Engineer: The target is a PBS lyase from Methanoculleus, possibly a single domain of it. The site is a helical surface, and the binder is an antibody Fv.

Target sequence: MPTIDEIDTMRDARDVDGLIRALADPDEFVRSQAALSLGTLADPRAEEPLARVKSEDPSASVREAAATAHRWVVGRLREIEATR

Starting design: VH: DVQLQESGPSLVKPSQTLSLTCSVTGDSVSRTDWSWIRKFPGNRLEYMGYVDHDGDTYYNPSLKSRISITRDTSKNQYYLDLNSVTTEDTATYYCANFNLQYWGQGTLVTVSA VL: DIVLTQSPATLSVTPGNSVSLSCRASQSVSKFLHWYQQKSHESPRLLIKFASTSTSGIPSRFSGSGSGTDFTLSINSVETEDFGMYFCQQDMYSNSTFGGGTKLEIK

Co-folded model of the target and the binder:
């Protein structure tokens, strides 16, 4: 399971799939950092996973981090759709 | 391109409700978060809250008992209601999109007897 | 509430010189720190998102750095059009907050 340093490395490498997998980590701190990292990348692939974590994660802090990240991902998705 | 425009009264009496409309073109109020921000005399900015794509809201705790943000997706508008205003609510009010990239031009609301 | 402390409150500079503006958060906001410019009688303009990511249409002389609690906006070779207010804003959590601002003015 990734450490916090490994989450930062995934973010810097734009490893969206790795960060999405980290949303299921048993450690709530790892899940929170993965959610925040996905938010900074704002890749549309994270939309559905973040929406689920935002509503379903047992940790209030992870739900809040996912909500923040989800806002940015949805906004990016909307920007892409508007340019078609 | 996204454009936002605030509208509403420029003068409100103490104890009344301040009601503003943000009209949005170039994007849909149903797809992302839509925010209200205000700037007080002296250049202090305060984030007031947002309505999200599901219609759920977030309100700044300092305003929570007095603020309501709603939307009308058929008109592509969203609204601010701020109850029980005092002179301390005198500010320029802005609407903005989810990442605060697009802002309305702002509307000055003065609360005065 | 996460308090953002901007310094200096006022920065006087001769055009052509470079400046750095500070924003310090009372607790970590990760990279969820954004910079805005506001000129008189205008709405705020987003300059830098996520501490260091430039936004479209912003001159390259604007750059940002930092993570966690300490953030810097740098303006290389200030131009006369750059004078005005600069704000930092965090949105790591729903309770978003703004800094008190730095006024950039001609020396």
């Amino acid at each position: 399971m990734p450490t916090i340093d490994e989450i930062d490395t995934m973010r810097d490498a734009r490893d969206v799939d790795g960060l999405i997998r980290a949303l299921a980590d048993p450690d709530e701190f790892v899940r929170s950092q993965a959610a925040l990292s996905l938010g900074t990348l704002a890749d549309p692939r994270a939309e559905e996973p973040l929406a689920r974590v935002k509503s379903e994660d047992p940790s209030a802090s992870v739900r809040e981090a996912a909500a923040t990240a989800h806002r940015w991902v949805v906004g990016r998705l909307r920007e892409i759709e508007a340019t078609r | 391109d996204v454009q936002l425009q605030e509208s509403g009264p420029s003068l409100v009496k103490p104890s009344q409700t301040l009601s503003l409309t943000c009209s949005v073109t170039g994007d849909s109020v149903s797809r992302t978060d839509w925010s209200w921000i205000r700037k007080f005399p002296g250049n202090r900015l305060e984030y007031m809250g947002y309505v999200d794509h599901d219609g759920d809201t977030y309100y700044n705790p300092s305003l929570k008992s007095r603020i309501s943000i709603t939307r009308d997706t058929s008109k592509n508008q969203y609204y601010l209601d701020l109850n029980s205003v005092t002179t301390e609510d005198t500010a320029t009010y802005y609407c903005a999109n989810f990442n605060l990239q697009y802002w309305g031009q702002g509307t000055l609301v003065t609360v005065s007897a | 509430d996460i308090v953002l402390t901007q310094s200096p409150a006022t920065l006087s500079v001769t055009p052509g010189n470079s400046v750095s503006l500070s924003c310090r958060a009372s607790q970590s906001v990760s990279k969820f720190l954004h910079w805005y410019q506001q000129k008189s009688h205008e709405s705020p303009r987003l300059l830098i998102k996520f501490a260091s990511t430039s936004t479209s249409g912003i001159p390259s002389r604007f750059s940002g750095s930092g993570s966690g609690t300490d953030f810097t906006l740098s303006i290389n070779s200030v131009e006369t059009e750059d004078f005005g207010m600069y704000f930092c804003q965090q949105d790591m959590y729903s309770n978003s907050t703004f800094g008190g601002g730095t006024k950039l003015e001609i020396k």

Analyst: All structures and binding effects here are computed predictions, not measurements. Numbering runs sequentially along each chain rather than by an antibody scheme.

Engineer: The first trial is light-chain F50Y. The phenylalanine, in CDR-L2, rests against target Thr40 and Trp72. Say whether this hurts or helps binding.

Analyst: It is predicted to hurt badly. No reliable pose emerges, so contacts cannot explain why, though this spot may tolerate a hydroxyl poorly. The starting design remains the baseline.

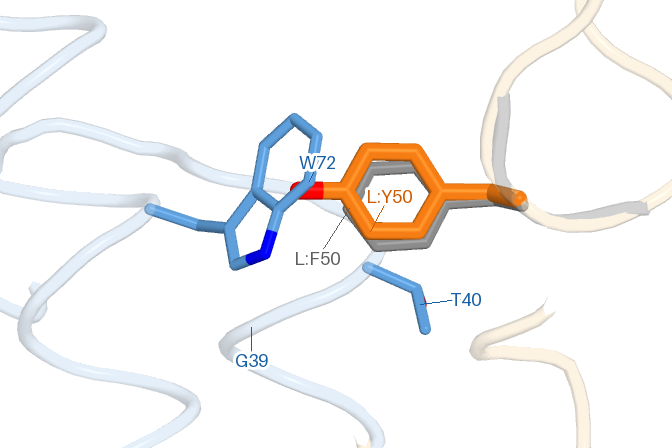
Light-chain F50Y overlaid on the earlier pose, with the old side chain gray, the new one orange, and target Gly39, Thr40 and Trp72 blue. These views use one predicted model apiece and draw its polar contacts as dashes; the description keeps to bonds found in a majority of the models.

Engineer: Light-chain Phe32, in CDR-L1, lies against target Leu36, Gly39, Thr40, Thr68 and Trp72. Is F32Y likely to hurt the interaction?

Analyst: No, it is expected to help greatly, and it becomes the baseline. Tyrosine keeps those contacts and hydrogen-bonds to the backbone of target Leu36, which probably anchors a ring that already fits.

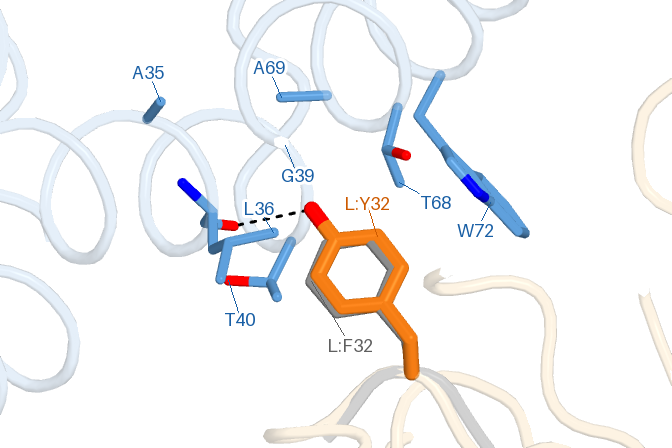
Light-chain F32Y among target Leu36, Gly39, Thr40, Thr68 and Trp72.

Engineer: Heavy-chain Phe98, in CDR-H3, has a backbone hydrogen bond to target Arg71 and touches Trp72 and Gly75. Does heavy-chain F98L + light-chain Y32K + light-chain F50Y help or hurt?

Analyst: It hurts predicted binding severely and is dropped. The binder cannot be placed with confidence. All three positions border target Trp72, but their effects cannot be separated.

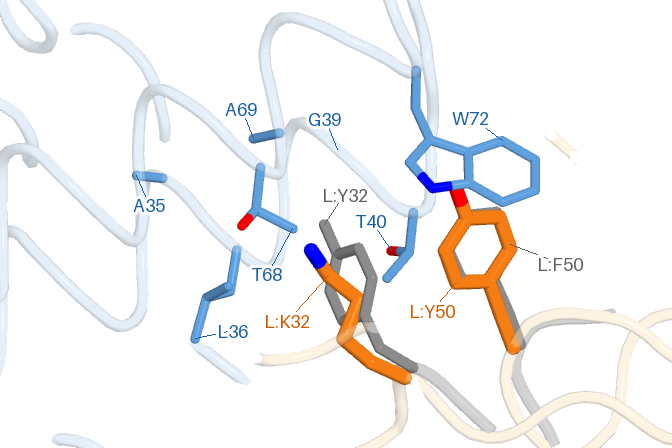
Light-chain Y32K + F50Y overlaid on the earlier pose, near target Leu36, Thr40 and Trp72.

Engineer: Take heavy-chain F98L + light-chain Y32D + light-chain S94K, replacing two rings on target Trp72 and a CDR-L3 serine that grazes target Glu64. Say which way binding goes.

Analyst: Sharply down in the prediction, so the baseline stands. There is no dependable pose, though losing both rings is a plausible cause.

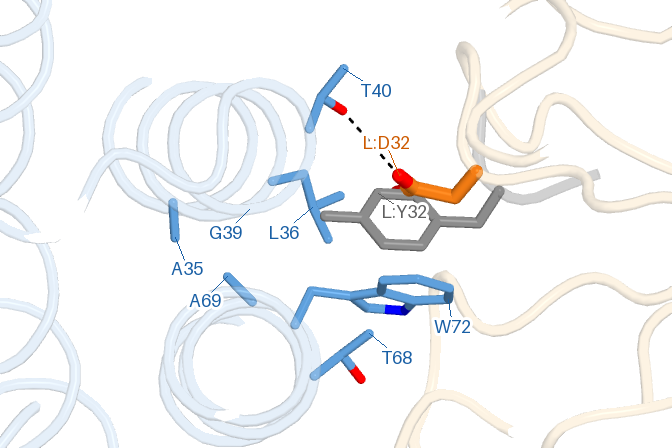
Light-chain Y32D with target Leu36, Thr40, Thr68 and Trp72.

Engineer: Heavy-chain Gln101, in CDR-H3, brushes target Glu79. Light-chain Met92, in CDR-L3, touches target Leu36 and has a backbone hydrogen bond to Thr68. Is heavy-chain Q101H + light-chain M92Y likely to hurt?

Analyst: Yes, modelled binding is worse, and neither is kept. The tyrosine preserves the methionine's contacts, but the histidine makes no lasting contact, and heavy-chain Asp33 stops packing against target Arg71. Either substitution could be responsible.

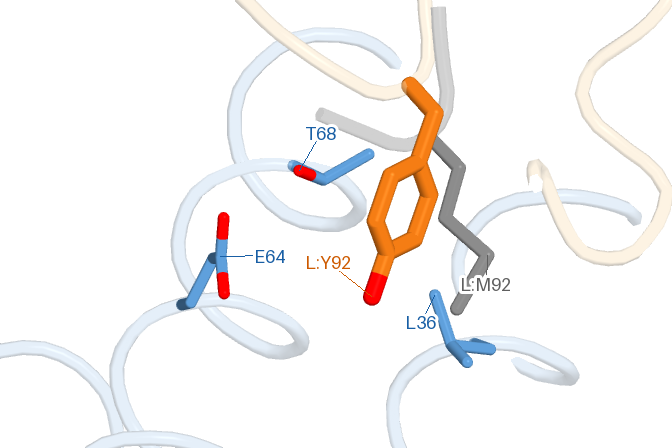
Light-chain M92Y with target Leu36, Glu64 and Thr68.

Engineer: Heavy-chain Asp27, in CDR-H1, forms a salt bridge with target Arg78, and heavy-chain Tyr50, in CDR-H2, skims target Arg71. Light-chain His34, in CDR-L1, meets target Trp72. Does heavy-chain D27F + heavy-chain Y50H + light-chain H34V help or hurt?

Analyst: It is computed to hurt a great deal and is discarded. The phenylalanine trades the salt bridge for contact with target Ala82, the new histidine still only skims Arg71, and the valine loses Trp72. Heavy-chain Arg31 also stops packing against target Arg78. The lost charge pair and packing probably both contribute.

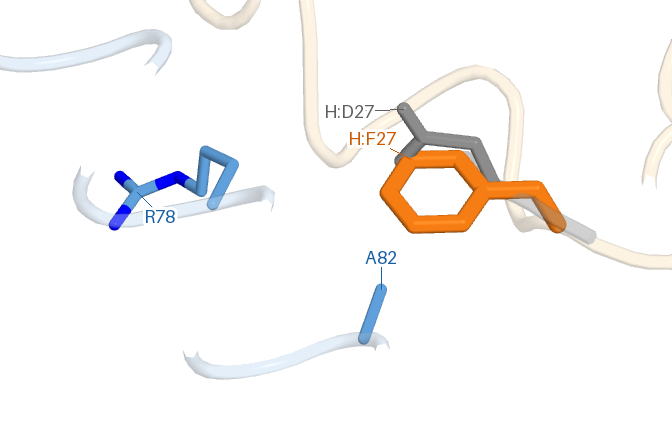
Heavy-chain D27F with target Arg78 and Ala82.

Engineer: Heavy-chain F98T alone removes the ring from target Trp72 and Gly75. Say whether it hurts or helps.

Analyst: Neither: predicted binding is about the same, and the baseline keeps phenylalanine. Threonine hardly reaches target Arg71, and heavy-chain Asp33 loses its salt bridge to that arginine. The contacts do not explain why this costs so little.

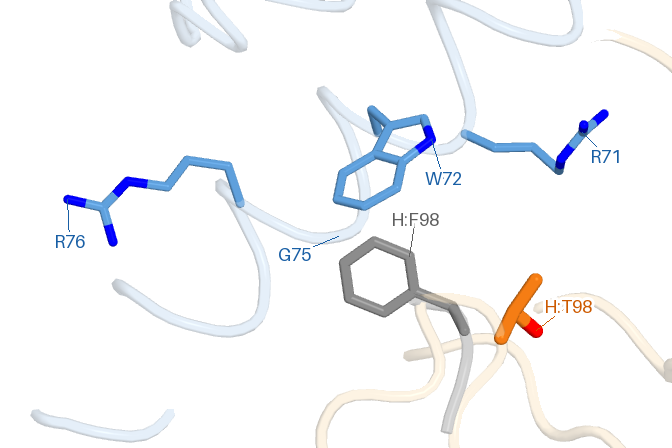
Heavy-chain F98T with target Arg71, Trp72, Gly75 and Arg76.

Engineer: Heavy-chain D27N + light-chain Y32L replaces the acid paired with target Arg78 and the tyrosine bonded to target Leu36. Is that likely to hurt?

Analyst: Yes, the predicted loss is large, and the pair is rejected. The asparagine touches target Glu79, while the leucine retains only Leu36 and Thr68. The pose shifts, with the heavy chain gaining contacts to target Gly75 and Arg78 as CDR-L3 loses contacts to Glu64, Thr68 and Trp72. The tyrosine may help set the binder's orientation.

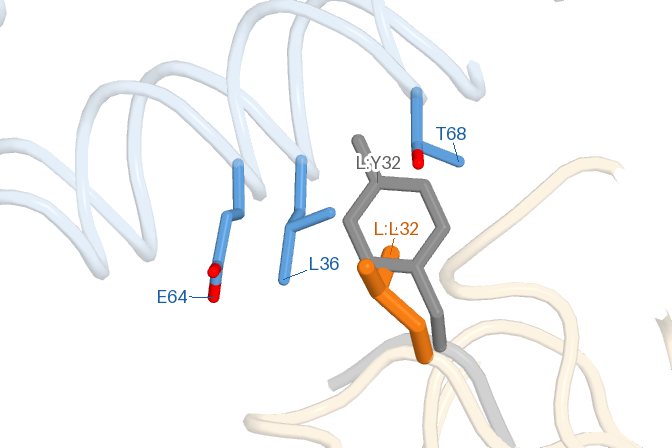
Light-chain Y32L, with the old binder overlaid on the new pose, near target Leu36, Glu64 and Thr68.

Engineer: Heavy-chain Asp33, in CDR-H1, makes a salt bridge with target Arg71, and light-chain Phe50 touches target Thr40 and Trp72. Does heavy-chain D33S + light-chain F50S help or hurt?

Analyst: It is expected to hurt heavily, so the baseline holds. No trustworthy pose is available, but serines would presumably supply neither the charge nor the nonpolar surface they replace.

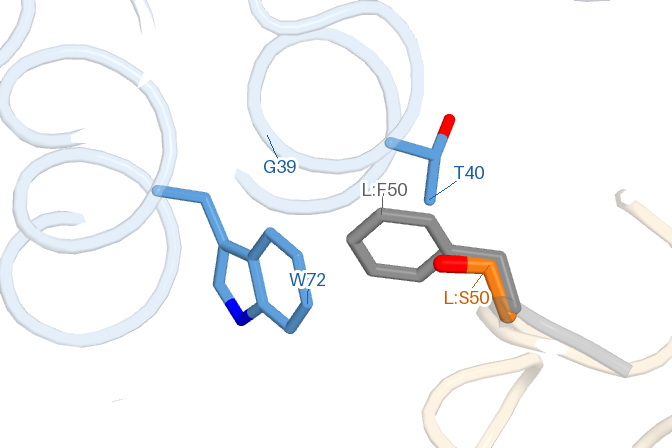
Light-chain F50S overlaid on the earlier pose, near target Gly39, Thr40 and Trp72.

Engineer: Heavy-chain G26L + light-chain F50Y changes that same phenylalanine and a CDR-H1 glycine with no stable target contact. Say whether it hurts or helps.

Analyst: It hurts modelled binding badly and is set aside. The pose is again uncertain. Light-chain F50Y behaves this way alone, so it may be enough to explain the result.

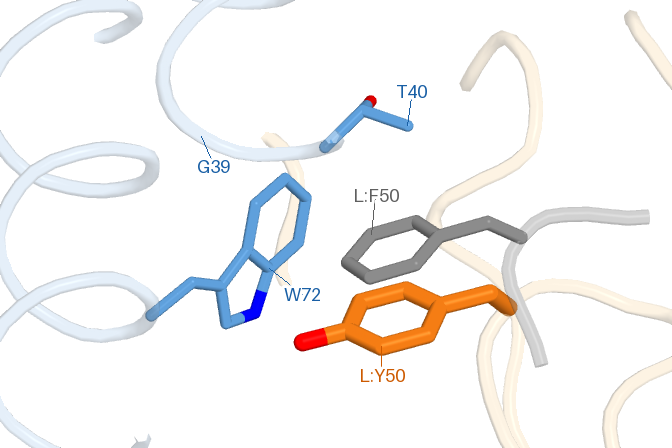
Light-chain F50Y with target Gly39, Thr40 and Trp72.

Engineer: Light-chain Asp91, in CDR-L3, touches and hydrogen-bonds to target Trp72. Is heavy-chain D27G + light-chain D91E, which also removes the acid facing target Arg78, likely to hurt?

Analyst: Yes, computed binding weakens, and the baseline is unchanged. The glycine loses its hold on the target. The glutamate forms a salt bridge with target Arg71 but gives up the hydrogen bond to Trp72, and light-chain Tyr32 loses target Gly39. The new charge pair apparently does not repay these losses.

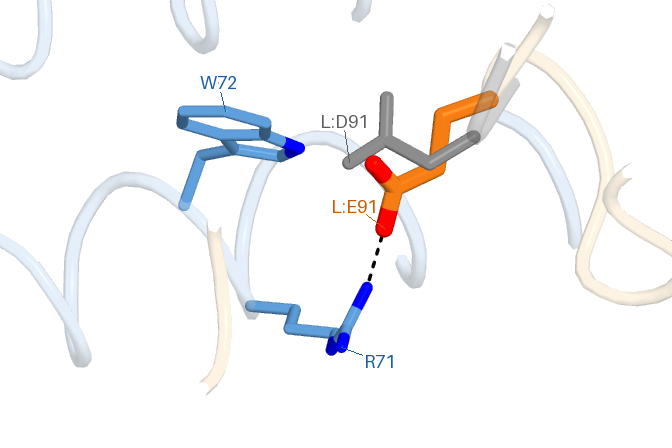
Light-chain D91E with target Arg71 and Trp72.

Engineer: Does heavy-chain F98T + light-chain D91E, changing two neighbours of target Trp72, help or hurt?

Analyst: It is predicted to hurt greatly and is not kept. The threonine touches target Arg71, while the glutamate bridges to Arg71, touches Thr68 and hydrogen-bonds to Trp72. Heavy-chain Tyr50 and Asp52 gain polar contacts with target Arg71 and Lys54, respectively. However, light-chain Tyr32 loses target Trp72, and light-chain Met92 loses its bond to target Thr68. Since the threonine alone is neutral, the longer acid may disturb light-chain packing, especially in this pairing.

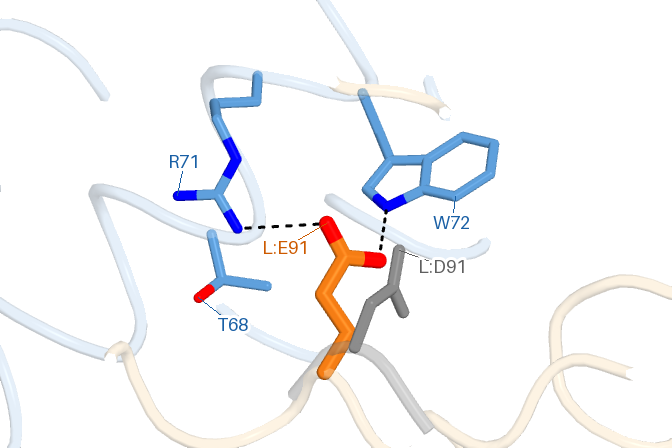
Light-chain D91E with target Thr68, Arg71 and Trp72.

Engineer: Heavy-chain D33E + light-chain Y32R + light-chain D91T alters a partner of target Arg71 and two partners of Trp72. Say what happens to binding.

Analyst: It falls steeply in the prediction, and the baseline stays. Without a credible pose the cause is unclear, though arginine seems a poor match for the tyrosine's uncharged patch.

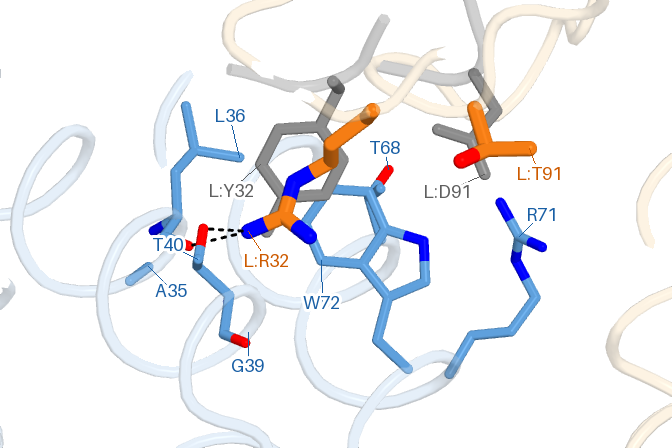
Light-chain Y32R + D91T with target Leu36, Thr68, Arg71 and Trp72.

Engineer: Heavy-chain Arg31, in CDR-H1, pairs with target Glu81 but presses against the like-charged Arg78. Heavy-chain Phe98 sits on target Trp72 and Gly75. Is heavy-chain R31L + F98W likely to hurt?

Analyst: No, it is expected to help, and both enter the baseline. Leucine packs against target Arg78 without repulsion, although the salt bridge goes. Tryptophan keeps the phenylalanine's contacts with a broader ring. Charge relief, fuller packing or both could explain the gain.

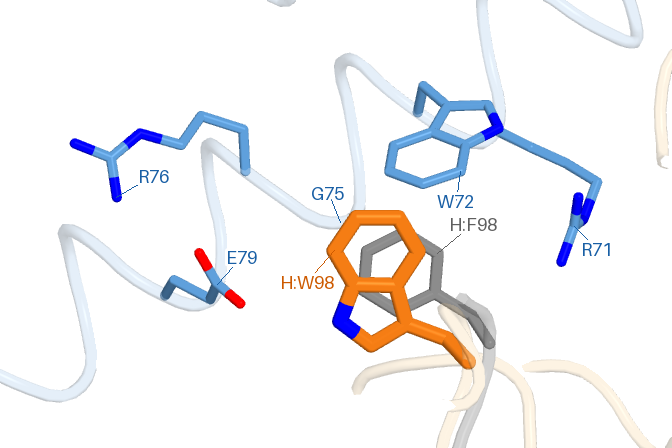
Heavy-chain F98W with target Arg71, Trp72, Gly75 and Arg76.

Engineer: Light-chain Tyr32 now hydrogen-bonds to the backbone of target Leu36 and Thr40. Does the reversal Y32F help or hurt?

Analyst: It hurts predicted binding severely, so tyrosine stays. Phenylalanine touches the same residues without the hydrogen bonds, which strongly suggests that the hydroxyl supplies the advantage.

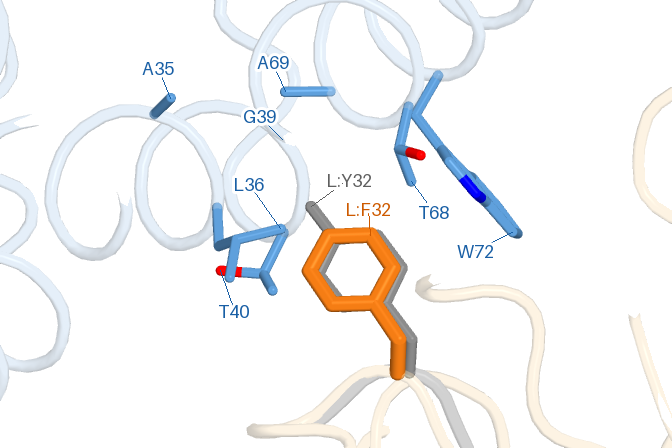
Light-chain Y32F among target Leu36, Gly39, Thr40, Thr68 and Trp72.

Engineer: Consider light-chain F50L + T53E + Y93K. The phenylalanine contacts target Thr40 and Trp72, the CDR-L2 threonine has no consistent partner, and the CDR-L3 tyrosine leans on target Glu64. Say whether this hurts or helps.

Analyst: It helps modelled binding, and all three join the baseline. The leucine keeps target Trp72, the glutamate forms a salt bridge with Arg76, and the lysine only grazes Glu64. Heavy-chain Trp98 gains packing against target Arg71, and light-chain Lys31 against target Thr40, though light-chain Lys49 now lies near the like-charged target Arg76. The salt bridge is a plausible contributor, but no trial isolates it.

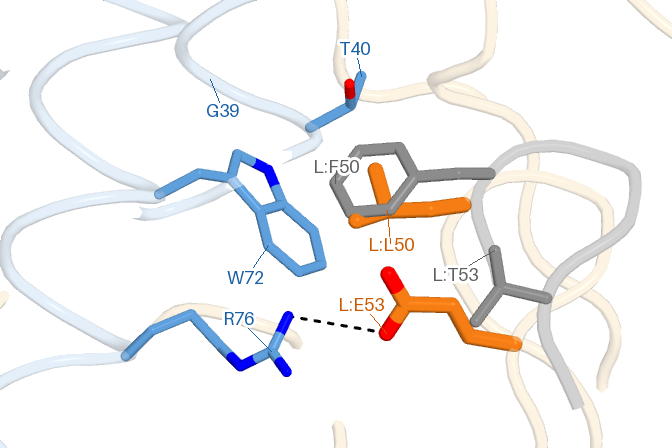
Light-chain F50L + T53E with target Thr40, Trp72 and Arg76.

Engineer: In this baseline, light-chain Asp91 has a salt bridge with target Arg71 as well as its hydrogen bond to Trp72. Is D91R likely to hurt?

Analyst: Yes, predicted binding is weaker, so aspartate remains. Arginine loses both interactions and lies against target Arg71. Those losses and the repulsion probably outweigh new contacts from heavy-chain Tyr50 to target Arg71 and from light-chain Lys49 to target Trp72.

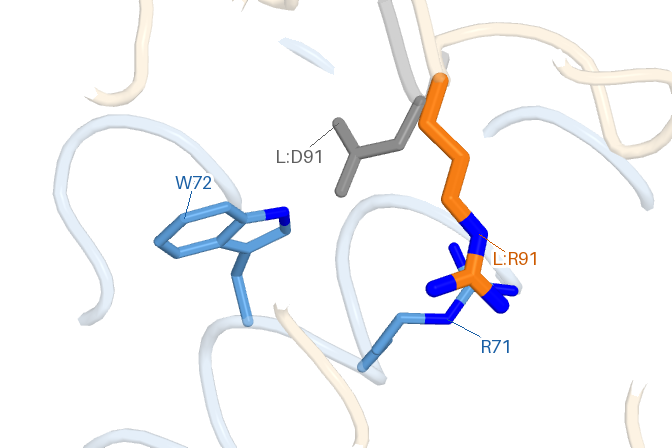
Light-chain D91R with target Arg71 and Trp72.

Engineer: Which design is best overall?

Analyst: The one carrying heavy-chain R31L + F98W and light-chain F32Y + F50L + T53E + Y93K. It is predicted to bind far better than the start, with a confidently modelled interface.

Final design: VH: DVQLQESGPSLVKPSQTLSLTCSVTGDSVSLTDWSWIRKFPGNRLEYMGYVDHDGDTYYNPSLKSRISITRDTSKNQYYLDLNSVTTEDTATYYCANWNLQYWGQGTLVTVSA VL: DIVLTQSPATLSVTPGNSVSLSCRASQSVSKYLHWYQQKSHESPRLLIKLASESTSGIPSRFSGSGSGTDFTLSINSVETEDFGMYFCQQDMKSNSTFGGGTKLEIK

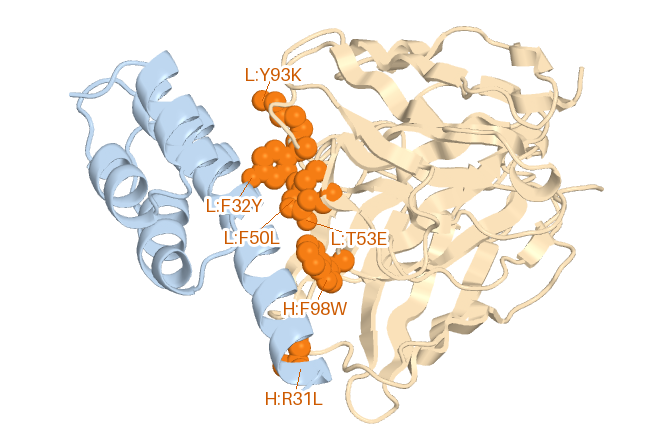
The whole final complex, with the target pale blue, the binder pale orange, and side chains that differ from the start as orange spheres.

Engineer: What does this target want from a binder?

Analyst: The predictions most clearly favor light-chain Tyr32, with its ring against the target helices and its hydroxyl reaching the backbone of target Leu36. They also favor surrounding target Trp72, here with light-chain Tyr32, His34, Leu50 and Asp91 and heavy-chain Trp98 and Asn99. Light-chain position 50 seems to suit a nonpolar side chain, while heavy-chain position 98 is more forgiving.

The target's arginines appear to want acids: heavy-chain Asp33 and light-chain Asp91 for Arg71, light-chain Glu53 for Arg76, and heavy-chain Asp27 for Arg78, with uncharged heavy-chain Leu31 alongside. Most of that evidence comes from combined substitutions, so it is less certain.

The predictions argue against replacing light-chain Tyr32, adding a hydroxyl at light-chain position 50, or reversing the charge of light-chain Asp91. Lengthening that aspartate or removing heavy-chain Asp27 also fares poorly in every combination tried. New contacts appear most useful when the packing around target Trp72 survives.